Side-chain changes in an antibody Fv designed against a HicA family toxin

The starting design was an antibody Fv modelled against a type II toxin-antitoxin system HicA family toxin from Betaproteobacteria. All structures and binding outcomes described here came from computation, and none was measured.

Target sequence: MSKKDKLLLRLIGPPAPKDFPWSDLLTVMGHCGFVHRCSGGSHFTFEHHSGFRFTVSRTHPGGILKAYQVRDVLEALTMVGALNGEERNG

Starting design: VH: QVQLQQPGAELVKPGTSMKLSCKASGYTFTSHLMHWVKQRPGQGLEWIGMINPKNGFTKYNENFKSKATLTVDKSSSTAYMQFSSLTSEDSAVYYCVRDGESDTGSFNILGYWGQGTTLTVSS VL: DIVLTQSPASLAVSLGQRATISCRASESLILLLLILLHWYQQKPGQPPKLLIFRASTLQSGIPVRFSGSGSRTDFTLTINPVEADDVATYYCHQTYKFPRTFGSGTKLEIK

The predicted pose of the binder on its target:
Amino acid sequence: MSKKDKLLLRLIGPPAPKDFPWSDLLTVMGHCGFVHRCSGGSHFTFEHHSGFRFTVSRTHPGGILKAYQVRDVLEALTMVGALNGEERNG
Amino acid sequence: QVQLQQPGAELVKPGTSMKLSCKASGYTFTSHLMHWVKQRPGQGLEWIGMINPKNGFTKYNENFKSKATLTVDKSSSTAYMQFSSLTSEDSAVYYCVRDGESDTGSFNILGYWGQGTTLTVSS
Amino acid sequence: DIVLTQSPASLAVSLGQRATISCRASESLILLLLILLHWYQQKPGQPPKLLIFRASTLQSGIPVRFSGSGSRTDFTLTINPVEADDVATYYCHQTYKFPRTFGSGTKLEIK
């Protein structure tokens, strides 16, 4: 199991992580098929290759995800099927 | 406490369209996905799809894409499922289901169910 | 679509005895280390109620006499001891793939 897979499992929980670093989020989102763009130094737009988009704001450089941000990310991963086995056989 | 209020019964004629409602209370409506599930009398359960109330994004079971449209009204904390062109095969109980086993729980868990609306489509 | 085959279709058990309900999936339900199989109880005239999620985790408020086990494709719901309140139909449910699917159900009765 890769380091990226372990980060994804930690993000999923339970329990939901209280100390998930922003840099690890960028790694997990790339692993799950998202690219990101940042505006204003803190507003990240994530776009999945399916066309799904959402925005998450980084509160501090090198910061930790807040609980609602973890949930927003997990909602996005759920909607695009990144938390499924669909990538294995469709 | 999580509550999902659905009308108990609806009687409609074939060929019409209609919208079933699910009014949520006891939690932050925009923080949880809402699912819809069909159950025909004496038969199993079918997942119809889900909607993210925060932004309206939906995912459907392909078998229901042409039959059902999921929407929400954030101001009233209400989820809707609209049917197109009803037939007798649409007669069933329809449940709305809030995602998560708790308010801080995991995704992809059909945690809290409405009481269901019994839809009867007859001429 | 993933097919979930439950057995038996119906089951009669004496009060105080053990009930065992099986669910077999048409493919493995393991994603990384997560087992994406869940169990629901439905009494007549009521919606389904979550009993167990991720194969073996007991939902809050569910008695410890309910337990779940299994991995990959073969899963078991165990009720021990069976009580009168357990008369219901039990469903397994998978979230490994879209569309989400349910087993055909197992009806538990007291004999």

Residues are numbered sequentially along each chain. The heavy chain lay along the target helix bearing Arg71, Glu75, Thr78 and Met79, with heavy-chain Lys54 forming salt bridges to target Asp72 and Glu75. A run of leucines in light-chain CDR-L1 covered the target's Met1, Leu9, Ile12 and Leu83, while CDR-L3 met the target loop from Asn84 to Glu86. Each mutant was made from, and compared with, the best design so far.

1. Isoleucine in place of heavy-chain Leu33, with asparagine in place of heavy-chain Phe57, was predicted to be helpful, and both were carried forward. The branched isoleucine rested against target Thr78 and Met79, as leucine had, and the smaller, polar asparagine still met target Phe52. These unchanged partners did not explain the gain or show which change produced it.

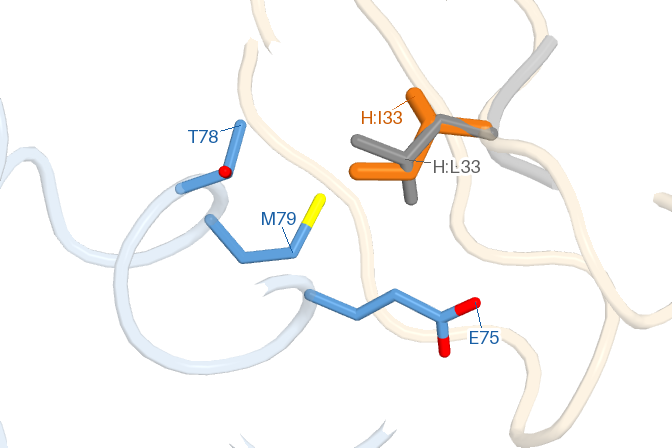
Isoleucine in place of heavy-chain Leu33 near target Glu75, Thr78 and Met79, with the old side chain gray, the new one orange and target residues blue. Only one of the repeated predictions is pictured each time, with dashes for its possible hydrogen bonds; some don't hold up in repeat predictions, and the text doesn't count them.

2. Phenylalanine in place of heavy-chain Met50 and glutamate in place of heavy-chain Gly105 were together predicted to be very harmful, and were discarded. The ring kept methionine's contacts with target Thr78 and Met79, but heavy-chain Ile33 lost its hold on both. Position 105 exchanged a faint contact with target Arg71 for faint ones with Pro14 and Ala16. The rigid ring may have crowded its neighbour, or losing glycine may have reshaped CDR-H3.

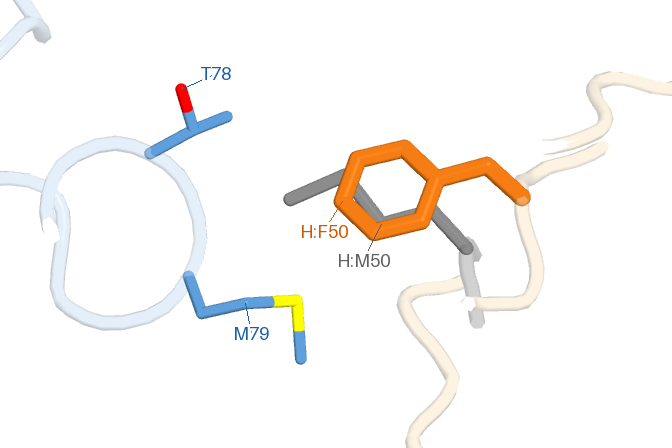
Phenylalanine in place of heavy-chain Met50, with target Thr78 and Met79.

3. Tyrosine in place of heavy-chain Asn108, with leucine in place of light-chain Phe98, was predicted to be severely harmful and was dropped. The asparagine had grazed target Thr78 and Leu83, and the phenylalanine had lain against target Gly81. The mutant could not be placed reliably on the target, so neither added bulk nor the lost ring could be singled out.

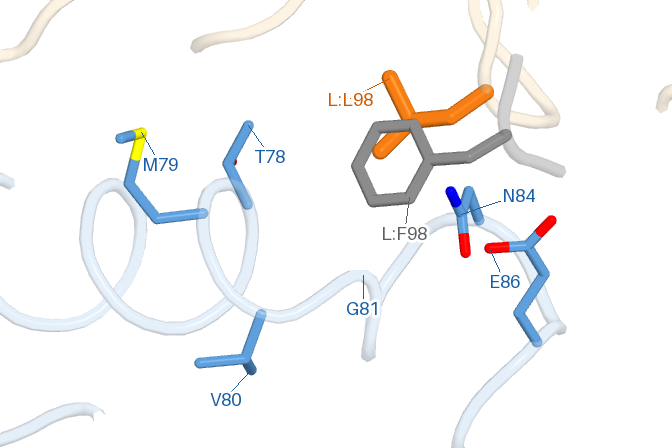
Leucine in place of light-chain Phe98, with target residues including Gly81, Asn84 and Glu86.

4. Methionine in place of heavy-chain Lys59 was predicted to be very harmful on its own, so lysine stayed. The lysine had only brushed target Met79, and the mutant had no dependable binding orientation. So slight a contact did not explain the loss, although the charge may have mattered indirectly.

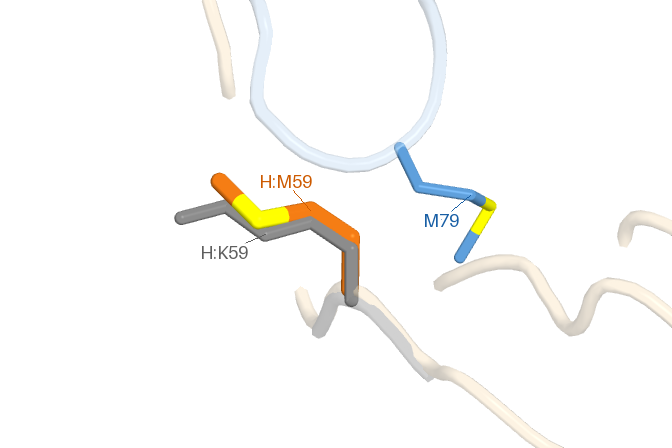
Methionine in place of heavy-chain Lys59 near target Met79, with the mutant laid onto the earlier design's pose.

5. The next mutant had alanine in place of heavy-chain Ser31 and tyrosine in place of light-chain Leu36, a pair predicted to be harmful and not retained. Alanine preserved serine's backbone hydrogen bond to target Arg71. Where leucine had skimmed target Leu83, tyrosine hydrogen-bonded to its backbone and pressed against target Asn84. However, light-chain Leu31 and Leu33 lost contact with target Leu83 and Leu9, respectively, suggesting that the new bond came at the expense of hydrophobic packing.

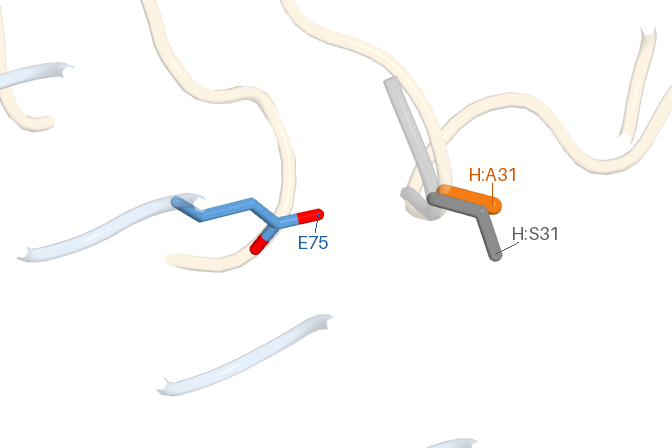
Alanine in place of heavy-chain Ser31, with target Glu75.

6. Asparagine in place of heavy-chain Ser31, with isoleucine in place of light-chain Leu34, was predicted to be harmless but brought no gain, and neither was kept. The asparagine leaned against target Arg71 without serine's backbone hydrogen bond. Isoleucine covered target Leu9 and Ile12 just as leucine had, consistent with a hydrophobic patch that accepted either shape.

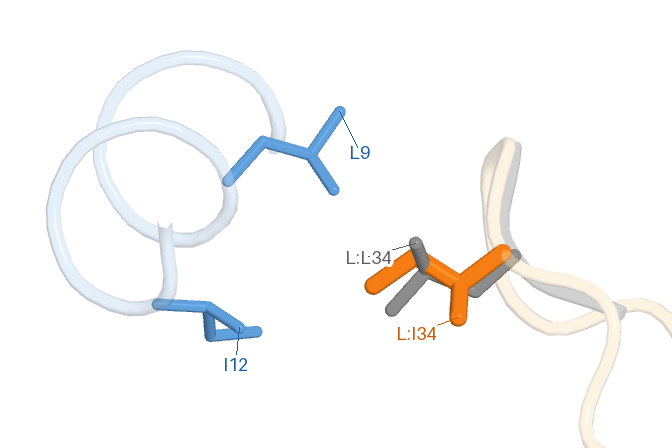
Isoleucine in place of light-chain Leu34, with target Leu9 and Ile12.

7. Phenylalanine in place of light-chain Leu31 was predicted to be helpful, and this mutant became the best design so far. The ring kept leucine's contacts with target Leu83 and Asn84, though not Arg88. Nearby, light-chain Leu32 reached target Leu8 and light-chain Leu36 settled against target Asn84, while light-chain Arg100 lost its hydrogen bond to that residue. The broader nonpolar side chain probably seated CDR-L1 more snugly.

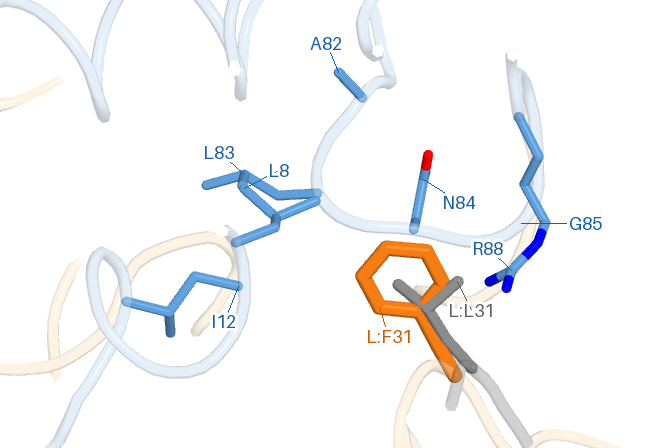
Phenylalanine in place of light-chain Leu31, with target residues including Leu8, Leu83, Asn84 and Arg88.

8. With histidine in place of light-chain Phe31, the change was predicted to be very harmful, and phenylalanine remained. Histidine still met target Leu83 and Asn84, and added a contact with Gly85 and a hydrogen bond to the Asn84 backbone. Since both leucine and phenylalanine fared better, the site appeared to favor nonpolar character, with a hydrogen bond failing to repay the cost of burying a polar ring.

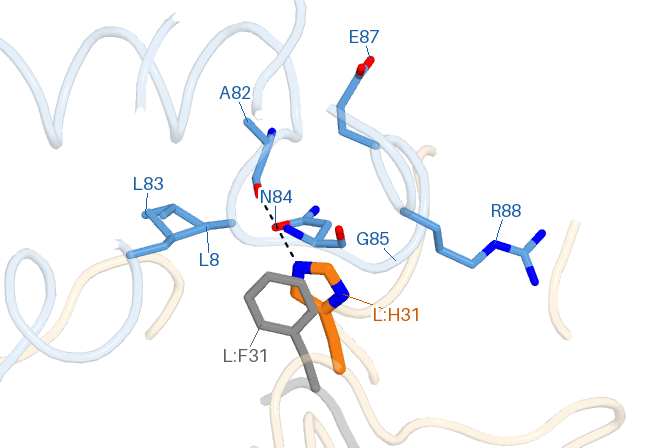
Histidine in place of light-chain Phe31, with target residues including Leu83, Asn84 and Gly85.

9. Asparagine in place of heavy-chain His32 and glycine in place of heavy-chain Asn52 were jointly predicted to be helpful, and both were adopted. Position 32 kept a marginal contact with target Arg71 but left Glu75. Glycine only grazed target Glu75 and Met79, and heavy-chain Asn57 took over Asn52's packing against Met79. Heavy-chain Ser31 regained a backbone bond to target Arg71, while heavy-chain Lys54 lost its salt bridge to target Glu75. Smaller residues may have let the loops settle better, though neither change was tested alone.

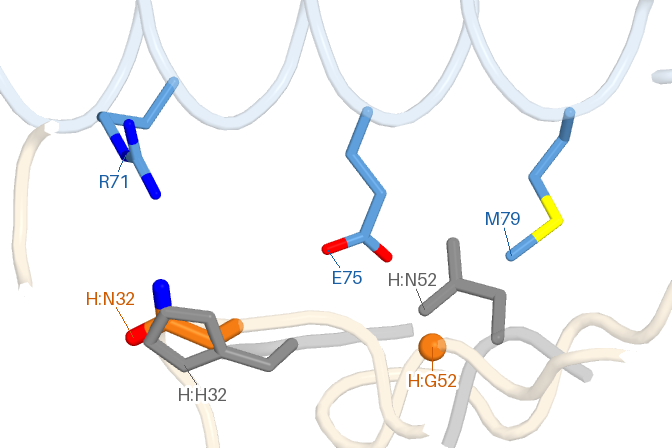
Glycine in place of heavy-chain Asn52 and asparagine in place of heavy-chain His32, with target Arg71, Glu75 and Met79.

10. Histidine in place of heavy-chain Asn57, with phenylalanine in place of light-chain Arg100, was predicted to be neutral, leaving the best design so far unchanged. Histidine lay against target Phe52 and Met79 as asparagine had. Position 100 stayed at the fringe of target Asn84, where its charge apparently mattered little.

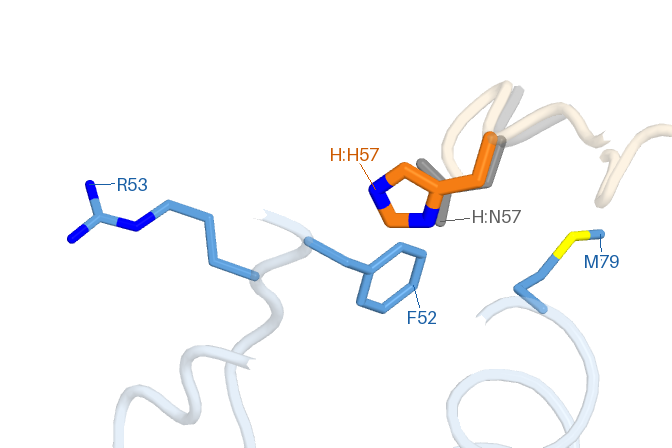
Histidine in place of heavy-chain Asn57, with target Phe52, Arg53 and Met79.

11. Arginine in place of light-chain Tyr96 was predicted to be harmless, but was not taken forward. Tyrosine had rested on target Gly85 with a backbone-to-backbone hydrogen bond, whereas arginine formed hydrogen bonds with target Asn84. One way of holding this loop seemed to substitute for another.

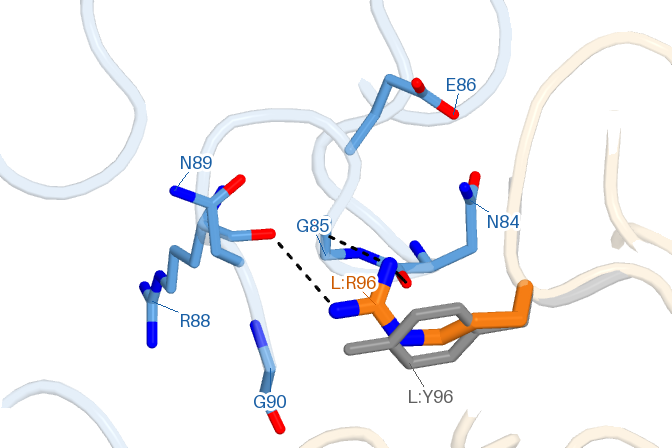
Arginine in place of light-chain Tyr96, with target residues including Asn84, Gly85 and Glu86.

12. A mutant with valine in place of heavy-chain Phe107 and isoleucine in place of light-chain Leu32 was predicted to bind about as well as the best design so far, and was set aside. Valine kept target Leu74 but lost the ring's reach to Arg71 and Glu75. Isoleucine kept target Met1, Asp5 and Leu9 but lost Leu8. New CDR-H3 hydrogen bonds to the backbone of target Ile12 and Ala16 may have compensated.

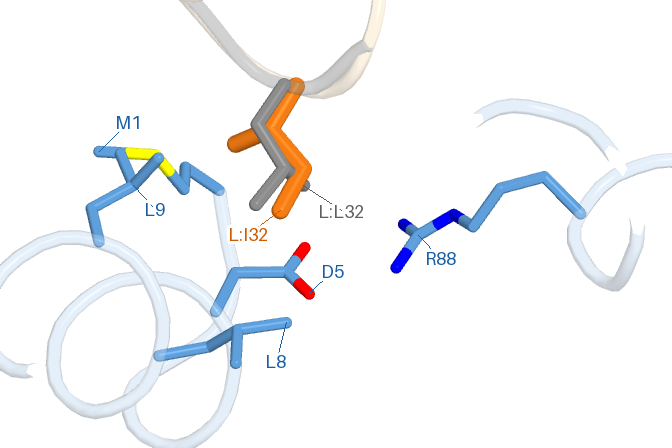
Isoleucine in place of light-chain Leu32, with target Met1, Asp5, Leu8, Leu9 and Arg88.

13. Isoleucine in place of light-chain Leu32, now with leucine in place of light-chain Lys97, was predicted to be harmless and was not adopted. The isoleucine traded target Leu8 for Arg88. Leucine lay against target Gly85 and Glu86 as lysine had, suggesting that this contact did not depend on positive charge.

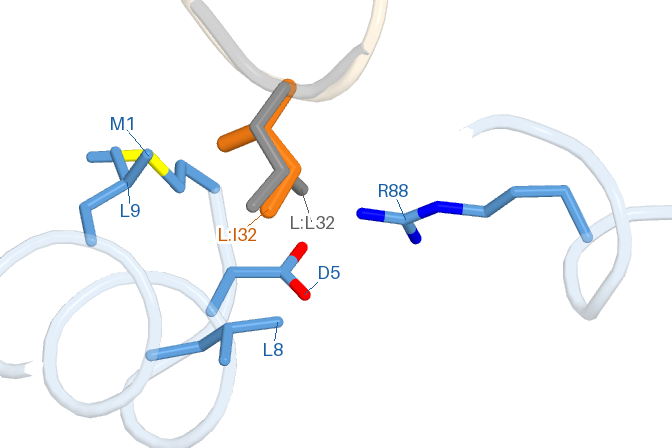
Isoleucine in place of light-chain Leu32 in this mutant, beside target Met1, Asp5, Leu8, Leu9 and Arg88.

14. Proline in place of heavy-chain Phe107 left predicted binding essentially unchanged, so phenylalanine stayed. Proline gave up target Arg71 and Glu75 but kept Leu74 and reached Ile12 and Leu83. Like the valine result, this suggested that nonpolar contact with Leu74 mattered more than an aromatic ring.

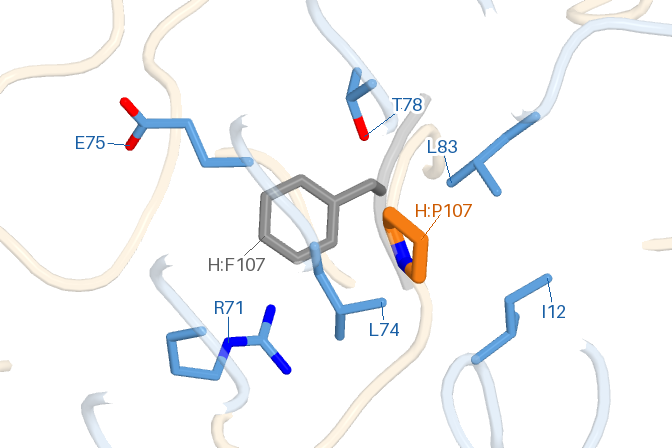
Proline in place of heavy-chain Phe107, with target residues including Ile12, Leu74 and Leu83.

15. Tyrosine in place of light-chain Arg100 was predicted to be neither helpful nor harmful, and was not kept. Like arginine and phenylalanine, it only skirted target Asn84, as expected of a peripheral position.

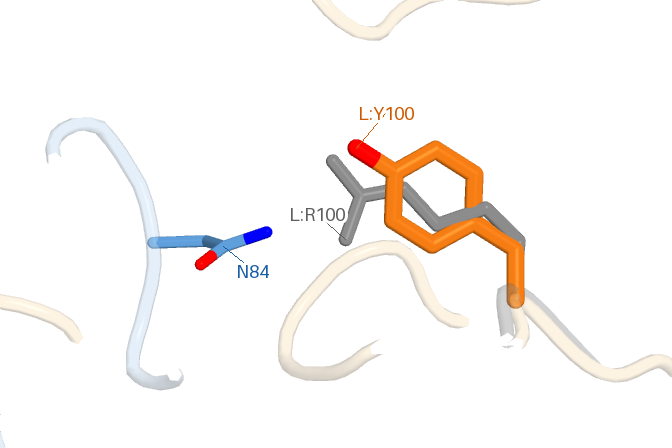
Tyrosine in place of light-chain Arg100, with target Asn84.

16. Aspartate in place of heavy-chain Asn108 was predicted to be harmless, and asparagine was retained. The weak contact with target Thr78 persisted, while that with Leu83 shifted to Asn84. A negative charge on a similarly sized side chain appeared tolerable at so loose a contact.

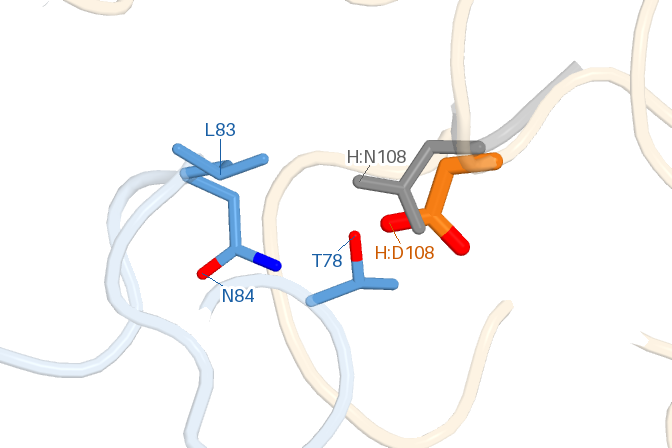
Aspartate in place of heavy-chain Asn108, with target Thr78, Leu83 and Asn84.

17. Asparagine in place of heavy-chain Gly52, with isoleucine in place of light-chain Leu32, was predicted to be harmful and was discarded. The restored asparagine reclaimed target Met79 from heavy-chain Asn57, and the salt bridge from heavy-chain Lys54 to target Glu75 returned. Isoleucine again lost target Leu8. Because it had been tolerated in mutants 12 and 13, the asparagine was the likelier cause, though this was not isolated.

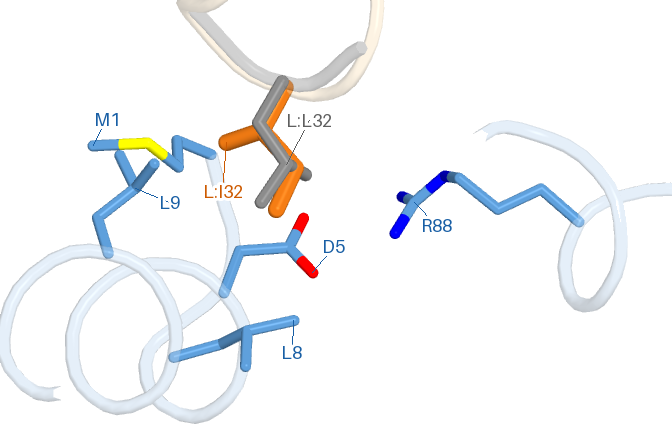
Isoleucine in place of light-chain Leu32, drawn with target Met1, Asp5, Leu8, Leu9 and Arg88.

The best design overall was mutant 9, combining heavy-chain Asn32, Ile33, Gly52 and Asn57 with light-chain Phe31. It was predicted to bind far better than the starting design, with a confidently modelled interface.

Final design: VH: QVQLQQPGAELVKPGTSMKLSCKASGYTFTSNIMHWVKQRPGQGLEWIGMIGPKNGNTKYNENFKSKATLTVDKSSSTAYMQFSSLTSEDSAVYYCVRDGESDTGSFNILGYWGQGTTLTVSS VL: DIVLTQSPASLAVSLGQRATISCRASESLIFLLLILLHWYQQKPGQPPKLLIFRASTLQSGIPVRFSGSGSRTDFTLTINPVEADDVATYYCHQTYKFPRTFGSGTKLEIK

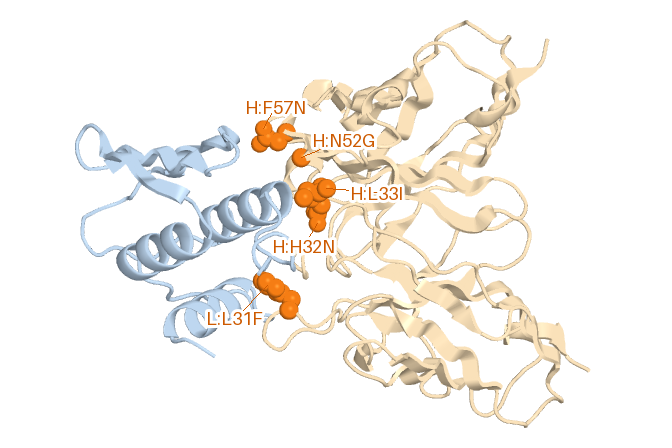
The final complex, with the target pale blue, the binder pale orange and side chains that differ from the start as orange spheres.

The predictions favored nonpolar cover for the target's hydrophobic surface: phenylalanine at light-chain 31 against target Leu83 and Asn84, aliphatic residues at light-chain 32 to 34 over target Met1, Leu9 and Ile12, and a nonpolar residue at heavy-chain 107 against target Leu74. Around target Thr78 and Met79, the favored heavy-chain combination was Ile33, Met50, Gly52 and Asn57, with Lys59 retained. Polar anchoring came from backbone hydrogen bonds to target Arg71 and the Asn84 to Glu86 loop, and from heavy-chain Lys54 pairing with target Asp72. The predictions argued against histidine at light-chain 31 and methionine at heavy-chain 59. Less certainly, since these came in paired changes, they disfavored larger side chains at heavy-chain 50, 52, 105 and 108 or light-chain 36, and leucine at light-chain 98. Extra hydrogen bonds or salt bridges did not by themselves make for better predicted binding.